Client: The target is an Asp23/Gls24 family envelope stress response protein from Corynebacterium: MMIDIDDATFAQAAVLAIDGVAAMHPGRYGEVALLYPNERVVGLKPLSRDGEEGLEAHVVVDVDAGRNVYDVAEAVRHAVRSATGLNVVDVTIGDVISSSQGASGPDNETKRQL

The starting nanobody, numbered sequentially, is: DVQLQESGGGLVQAGGSLRLSCAASGSTSGITIFGWWRQAPGKEREFVARILRNGLTNLADSVKGRFTISIDSAENTLALQMNRLKPEDTAVYYCFATDYGDYWGQGTQVTVSS

A model of the two together, with the target as the first chain:
């Protein structure tokens, strides 16, 4: 089942609006995107689990937002579910940054899939 | 903890207009998506419209061009302007909001007579 581009675009915008989300993450090789004839929606990827269609959402988290990483991930999950109607949503934190300290936040060790 | 309260429902003739309002109170700063859903007797609850705090909207095909969703962030008030109403728009309309969980109002009845 293909996600309508308007729903995908809304989902991406909703995720980016979450306090604690700095960016969508494109994956290590740019592979995390929904693809349409003339568009890409970065940070969302098709997922199938036990025959049910879903999405992966990949994000960059900003620790200076002060939110627990798990709470940010849950907010992302709910935003994608609400925007698309899909029940199966996985969230991957592809990177963590600290916007108040320029570039280098903690380190890559805080990256994980939730 | 978020509470949502709808108002503005009622009886209207086909072709008429109604404006629904939803007041959000409690811990609302984390909410990313606001919206409206409706449920007609004997049917499942269906999506009507959703909006982000930045004003981006997404509407069901059945109401595009007739309904407009808006949000007043200063007053945490969501509105649904419903124009050119049809008997098939008759339903209980629910205000909806999401953060890391879903919040629903108690619903307001809209009845469109022919």
């Amino acid at each position: 089942m293909m996600i309508d581009i308007d729903d995908a675009t809304f989902a991406q915008a909703a995720v980016l609006a979450i306090d604690g989300v700095a960016a969508m993450h494109p994956g290590r090789y740019g592979e995390v995107a929904l693809l349409y004839p003339n568009e890409r929606v970065v940070g969302l990827k098709p997922l199938s689990r036990d025959g049910e269609e879903g999405l992966e959402a990949h994000v960059v988290v900003d620790v200076d937002a002060g939110r627990n990483v798990y709470d940010v991930a849950e907010a992302v999950r709910h935003a994608v579910r609400s925007a698309t109607g899909l029940n199966v949503v996985d969230v991957t934190i592809g990177d963590v940054i600290s916007s108040s300290q320029g570039a280098s936040g903690p380190d890559n060790e805080t990256k994980r899939q939730l | 903890d978020v509470q949502l309260q709808e108002s503005g429902g009622g009886l209207v003739q086909a072709g008429g207009s109604l404006r629904l309002s939803c007041a959000a109170s409690g811990s609302t700063s984390g909410i990313t998506i606001f919206g409206w859903w409706r449920q007609a007797p004997g049917k499942e609850r269906e999506f009507v419209a959703r909006i982000l705090r930045n004003g981006l909207t997404n509407l069901a095909d059945s109401v595009k061009g007739r309904f407009t969703i808006s949000i007043d962030s200063a007053e945490n008030t969501l509105a649904l302007q419903m124009n050119r109403l049809k008997p098939e728009d008759t339903a209980v309309y629910y205000c909806f909001a999401t953060d890391y969980g879903d919040y629903w109002g108690q619903g307001t009845q809209v009845t469109v007579s022919s």

Consultant: Every structure and effect on binding here is computed by a predictive model, not measured.

Client: Could the first step, G101R, boost predicted affinity for the target?

Consultant: Yes, it likely boosts binding, and this design becomes the parent for what follows. In the binder's CDR3, both glycine and arginine only graze target His78, so the contacts don't explain the predicted gain.

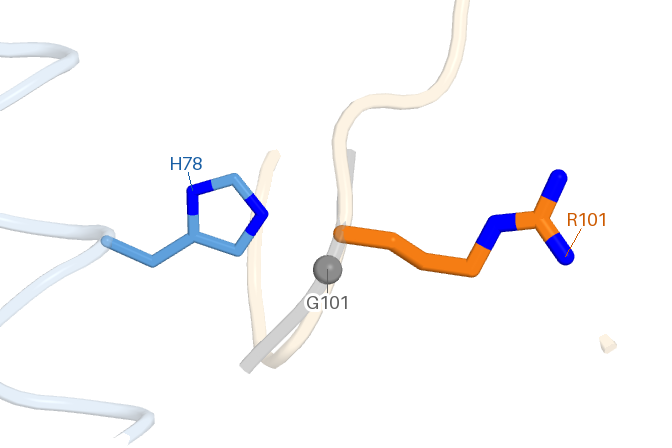
G101R beside target His78, with the old side chain gray, the new one orange and target residues blue. The close-ups each come from a single predicted structure, whose polar contacts are dashed; the discussion ignores those that don't recur across predictions.

Client: Will N58D let the binder engage more strongly in the model?

Consultant: No, far less strongly, by prediction. Binder Asn58 in CDR2 rests against target Phe10. Aspartate keeps that contact but brings a negative charge near target Asp6 and Asp7, which probably repel it. Binder Thr32, Ile33 and Arg50 also lose contacts.

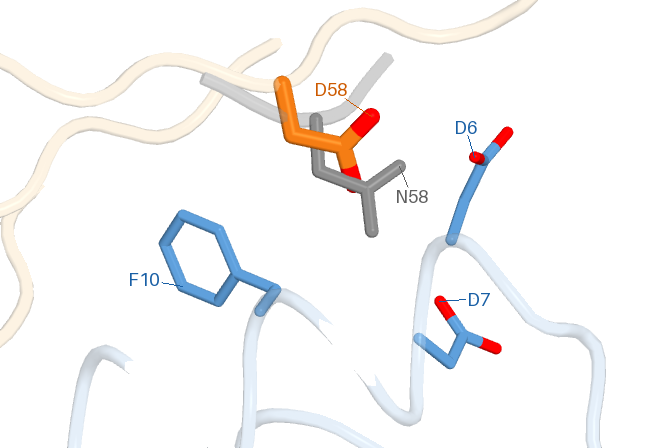
N58D with target Asp6, Asp7 and Phe10.

Client: Is this binder improved by R50E+Y100R?

Consultant: It appears not; predicted binding worsens sharply. In the parent, binder Arg50 forms a salt bridge with target Asp7, lies against Phe10 and Ala83, and hydrogen-bonds to the backbone of Ser82 and Ala83. Binder Tyr100 meets target Glu74 and Ala75. The variant cannot be placed reliably. Reversing a charge beside Asp7 is a plausible cause, but neither substitution is isolated.

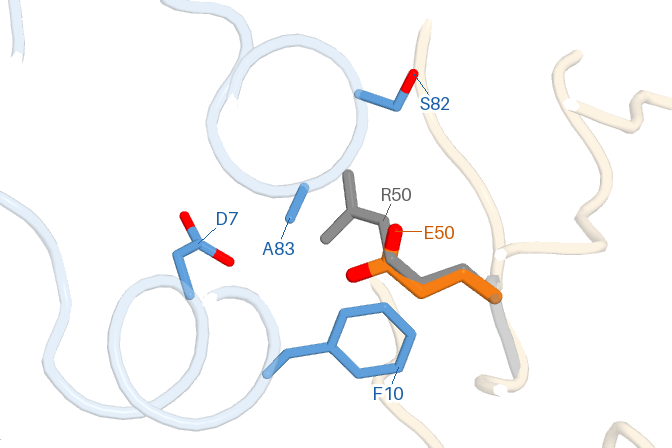
R50E laid onto the parent's pose, with target Asp7, Phe10, Ser82 and Ala83.

Client: With I51L, is modelled binding tightened or loosened?

Consultant: Loosened, by the look of the prediction. This CDR2 residue only brushes target Phe10 in either form, so the contacts offer no explanation.

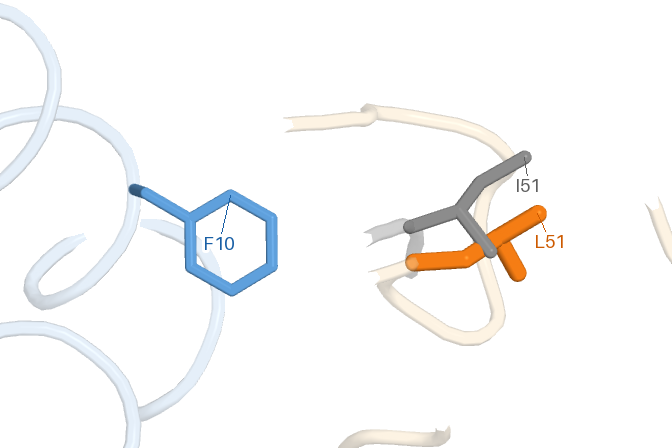
I51L with target Phe10.

Client: Could T98N+D99Q raise the expected affinity?

Consultant: No, it is predicted to reduce binding greatly. In CDR3, Thr98 lightly touches target His78 and Ser82, and Asp99 skims target Ala75 and His78. The variant has no dependable binding position, a loss that such faint contacts don't account for.

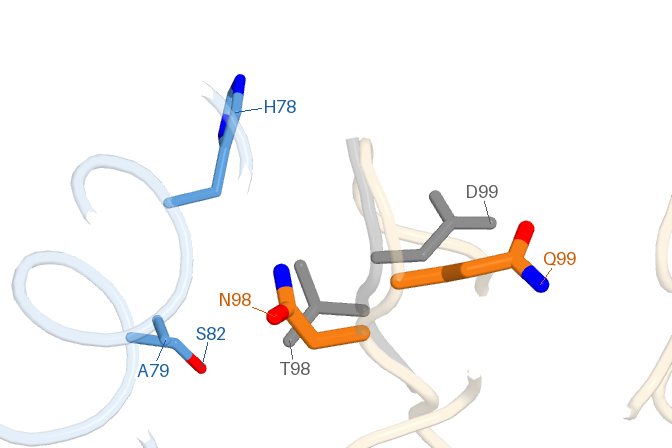
T98N+D99Q with target His78, Ala79 and Ser82.

Client: Will N58M+F96H give stronger predicted engagement?

Consultant: No, it is expected to be far weaker. The parent sets Asn58 against target Phe10 and Phe96 against target Ser82. With both replaced, the model cannot settle on a complex, and this step alone doesn't say which substitution is responsible.

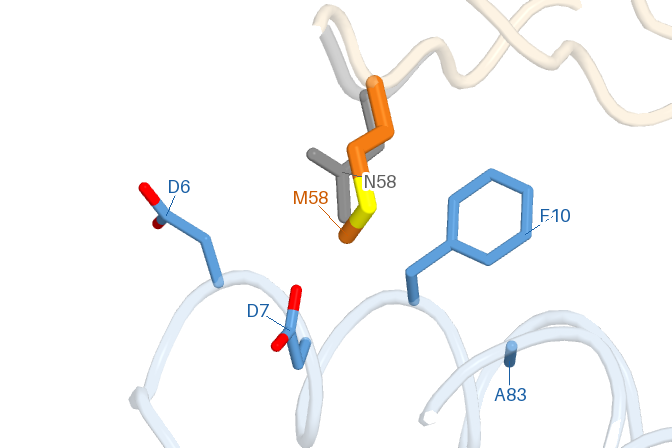
N58M with target Asp6, Asp7, Phe10 and Ala83.

Client: Is the binder improved by F96H alone?

Consultant: It appears not; predicted binding hardly changes, so the parent keeps Phe96. Histidine makes lighter contact with target Ser82, and binder Thr32 leaves target Ala14, at little apparent cost. That points to N58M, alone or in combination, as the trouble in the previous step.

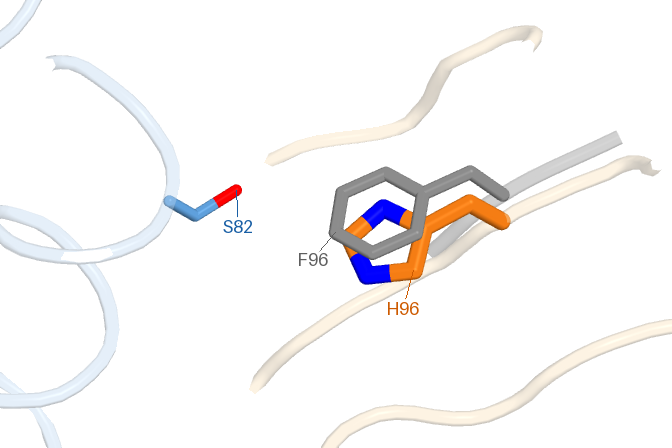
F96H with target Ser82.

Client: With I33Y+F96L, does computed binding tighten or loosen?

Consultant: It loosens greatly in the model. Ile33 in CDR1 sits against a nonpolar patch of target Phe10, Ala14 and Ala79. Tyrosine gives up Ala79 and hydrogen-bonds to Ser82, while binder Leu96 loses steady contact with the target. Binder Arg50 and Tyr100 lose hydrogen bonds to target Ser82 and His78, respectively. Tyrosine may be too bulky here, though F96L could contribute.

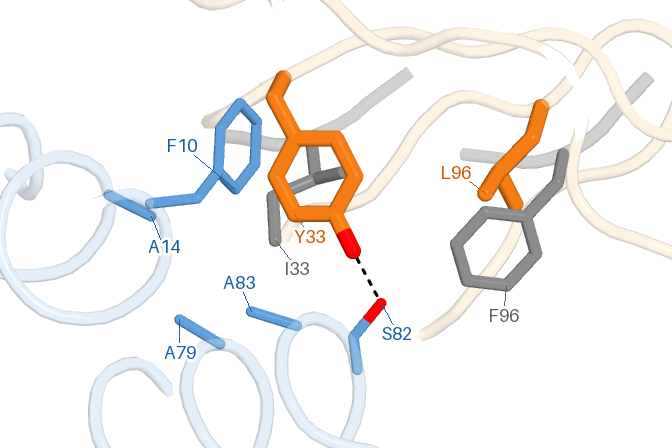
I33Y+F96L with target Phe10, Ala14, Ala79, Ser82 and Ala83.

Client: Could L52F boost predicted binding?

Consultant: No, a large drop is expected. Leu52 in CDR2 nestles against Phe10, Ala13 and Ala14 on a target helix. Phenylalanine is also hydrophobic, yet yields no trustworthy complex. Its larger, rigid ring probably cannot fit where leucine does.

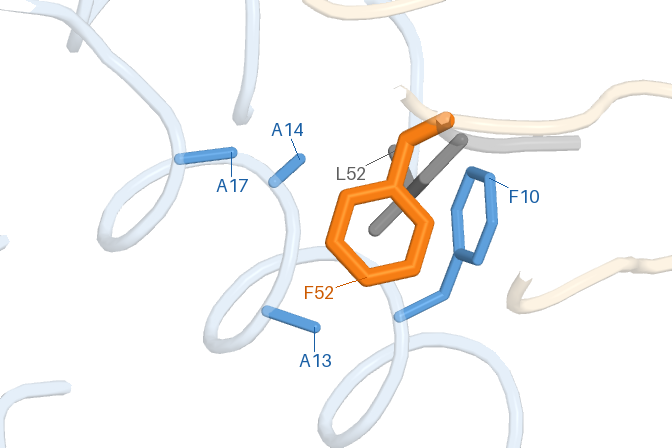
L52F with target Phe10, Ala13, Ala14 and Ala17.

Client: Will Y100A let the modelled binder engage more strongly?

Consultant: No, about as strongly, by prediction, so Tyr100 stays. Alanine loses target Ala75 but still touches Glu74, and its backbone keeps the hydrogen bond to target His78. That bond needs no ring, which may be why the ring seems dispensable.

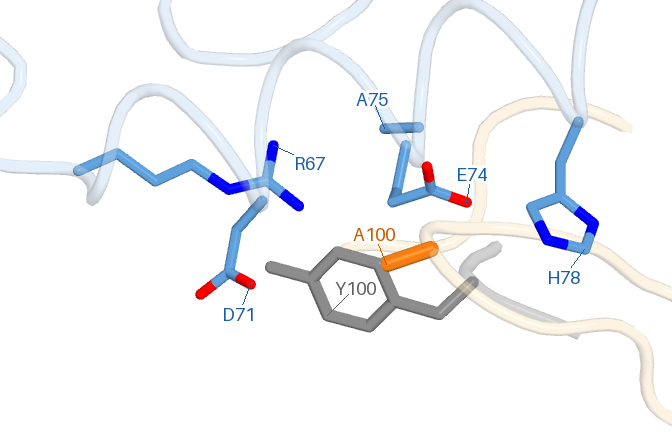
Y100A with target Arg67, Asp71, Glu74, Ala75 and His78.

Client: Is this binder improved by R101L?

Consultant: It appears not; computed binding stays about level, and Arg101 remains. Leucine, like arginine, scarcely reaches target His78, suggesting that the earlier gain at this position doesn't depend on positive charge.

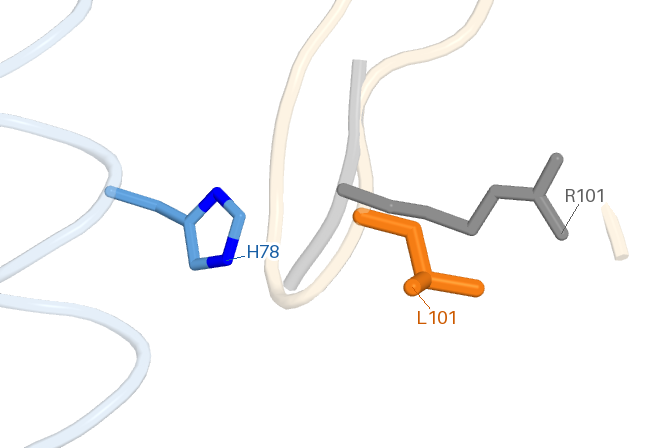
R101L with target His78.

Client: With I33W+I51M, is predicted binding tightened or loosened?

Consultant: Loosened, going by the model. Binder Trp33 keeps target Phe10 and reaches Ser82 but loses Ala14 and Ala79; binder Met51 stays peripheral. Binder Thr98 and Asp102 gain hydrogen bonds to target His78 and Ser82, while binder Thr32 and Arg50 lose contacts. A large ring may again disturb the fit, but I51M could share the blame.

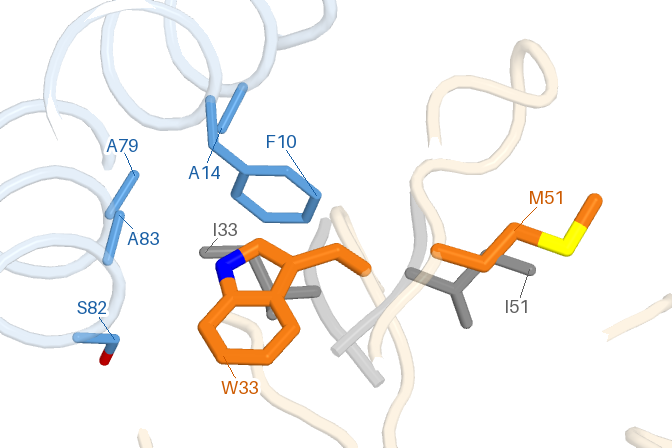
I33W+I51M with target Phe10, Ala14, Ala79, Ser82 and Ala83.

Client: Could N58R boost the computed affinity?

Consultant: Yes, a large boost is predicted, and this becomes the parent. Where binder Asn58 only leaned on target Phe10, arginine keeps that contact, lies along Asp6 and forms salt bridges with Asp4, Asp6 and Asp7. Its long, positive side chain seems to suit this acidic cluster, consistent with aspartate faring so poorly here.

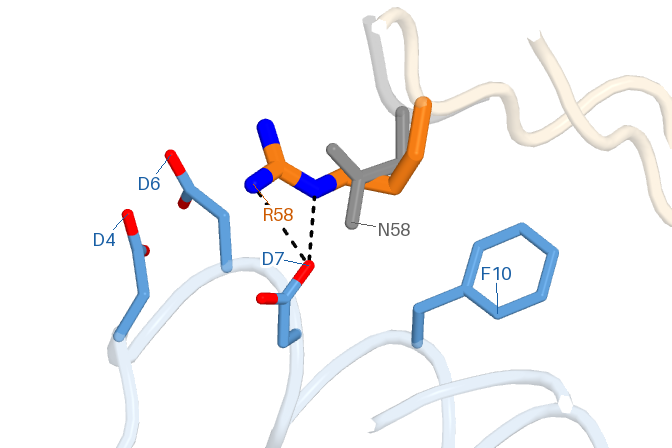
N58R with target Asp4, Asp6, Asp7 and Phe10.

Client: Will F96R+Y100L strengthen the modelled engagement?

Consultant: No, it is predicted to weaken it. Binder Arg96 only grazes target Ser82. Binder Leu100 keeps target Asp71, Ala75 and the backbone bond to His78, but loses Glu74. Binder Asp102 also loses its hydrogen bond to His78, and new contacts from binder Ile33 and Thr98 apparently don't compensate. The two substitutions' effects can't be separated.

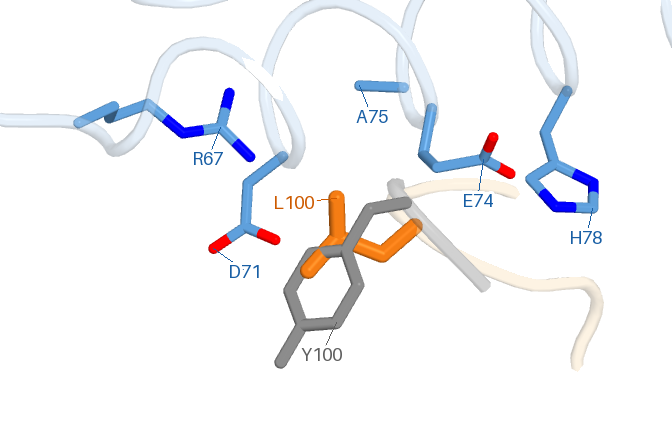
Y100L with target Arg67, Asp71, Glu74, Ala75 and His78.

Client: Is the binder improved by T98G?

Consultant: It appears not; expected binding worsens greatly, with no reliable placement on the target. In this parent, Thr98 rests against target His78. Glycine removes that side chain and may also make CDR3 too flexible to hold its shape.

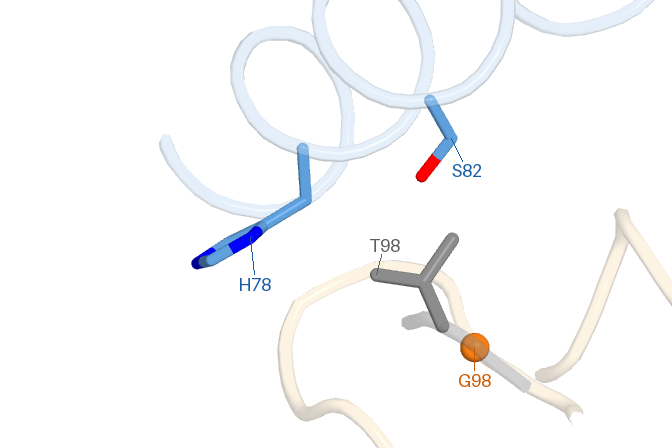
T98G with target His78 and Ser82.

Client: With G30R+T57S, is computed binding tightened or loosened?

Consultant: Tightened, by the look of the prediction, and both substitutions join the parent. Gly30 in CDR1 has no stable target contact, whereas arginine lies against target Asp19 and Arg67, forming a salt bridge with Asp19 despite the like charge of Arg67. Binder Thr32 gains target Ala17. Binder position 57 just skims target Phe10 either way, so Arg30 is the likelier contributor, though it isn't isolated.

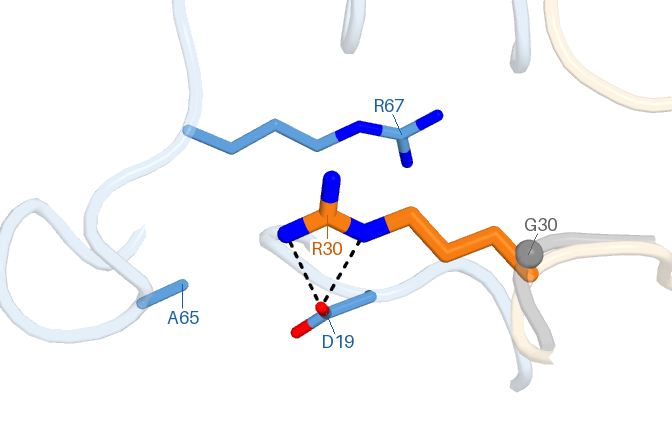
G30R with target Asp19, Ala65 and Arg67.

Client: Could R58N+T98Q increase predicted affinity?

Consultant: No, a steep fall is predicted. Binder Asn58 keeps target Phe10 but forfeits the salt bridges to Asp4, Asp6 and Asp7. Binder Gln98 hydrogen-bonds to target His78, and binder Arg50 regains a bridge to Asp7 that the parent lacks, but binder Arg30, Phe96 and Asp99 lose contacts. Losing Arg58 probably matters most, given N58R, although T98Q may contribute.

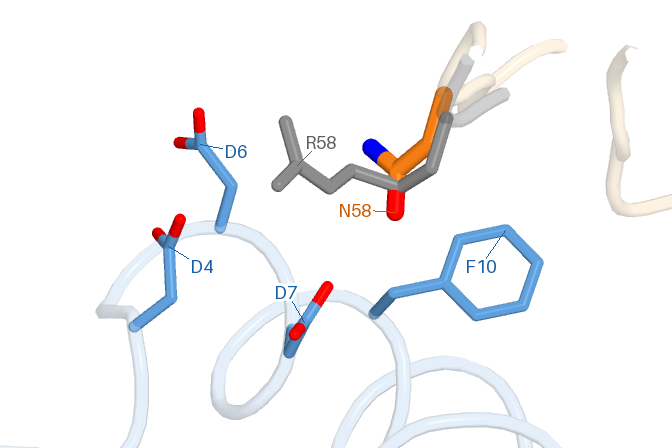
R58N with target Asp4, Asp6, Asp7 and Phe10.

Client: Will R101K make the binder engage more strongly in the model?

Consultant: No, predicted strength is about the same, so Arg101 stays. Lysine keeps the charge and the glancing contact with target His78. Since arginine, leucine and lysine fare alike, simply replacing glycine may steady the loop.

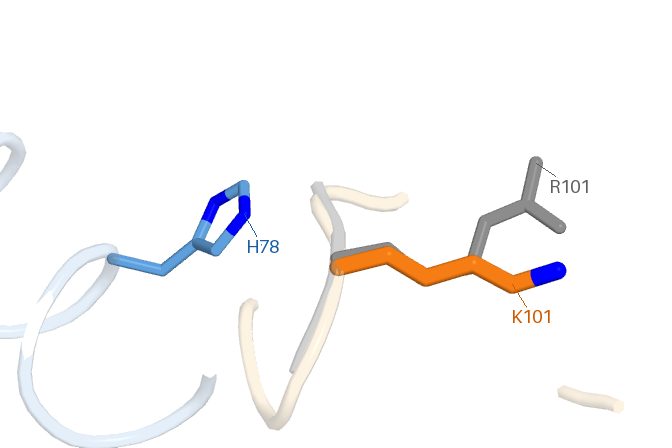
R101K with target His78.

Client: Is this binder improved by I33E?

Consultant: It appears not; modelled binding is far worse, and no convincing complex emerges. Binder Ile33 covers target Phe10, Ala14 and Ala79. Glutamate would have to shed water against that nonpolar patch, probably with no partner for its charge.

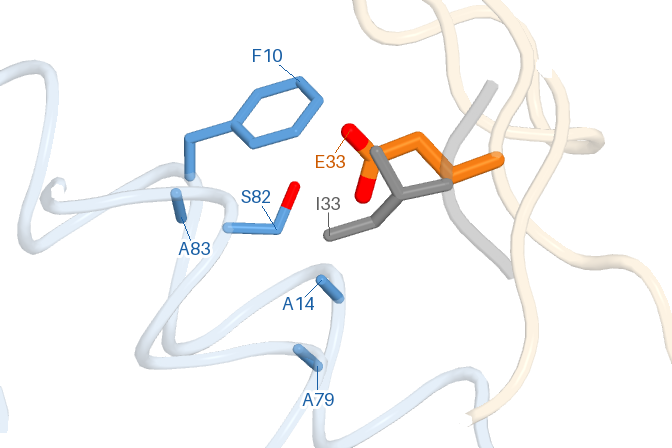
I33E with target Phe10, Ala14, Ala79, Ser82 and Ala83.

Client: Which design comes out best overall?

Consultant: The one carrying G30R+T57S+N58R+G101R. It is predicted to bind far better than the start, with a confidently modelled interface: DVQLQESGGGLVQAGGSLRLSCAASGSTSRITIFGWWRQAPGKEREFVARILRNGLSRLADSVKGRFTISIDSAENTLALQMNRLKPEDTAVYYCFATDYRDYWGQGTQVTVSS

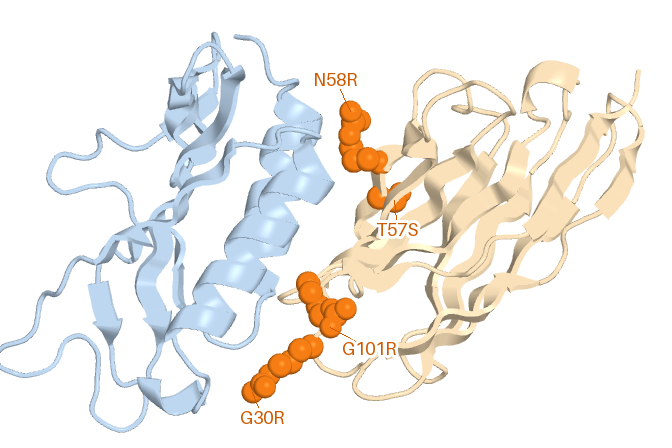
The whole final complex, with the target pale blue, the binder pale orange and side chains that differ from the start as orange spheres.

Client: What does this target want from a binder?

Consultant: The predictions favor a snug hydrophobic center around target Phe10 and the nearby alanines, covered by binder Ile33, Leu52 and Leu56. Medium aliphatic side chains seem to suit positions 33 and 52. Beside them, binder Arg50 meets Phe10 and hydrogen-bonds to the target backbone at Ser82 and Ala83.

Around that center, they favor positive charge facing the target's acids. The clearest case is binder Arg58 against Asp4, Asp6 and Asp7; binder Arg30 against Asp19 probably helps too.

In CDR3, they favor keeping Thr98, and the best design holds target His78 through binder Asp102 and the backbone of Tyr100, while binder Asp99 pairs with target Arg67. There is some freedom nearby: position 100 tolerates alanine, and 101 accepts arginine, lysine or leucine.

They argue against acidic residues at binder positions 33 and 58, phenylalanine at 52, leucine at 51, and glycine at 98 or 101. Large aromatics at 33 and glutamate at 50 also look unfavorable, though that evidence comes only from paired substitutions.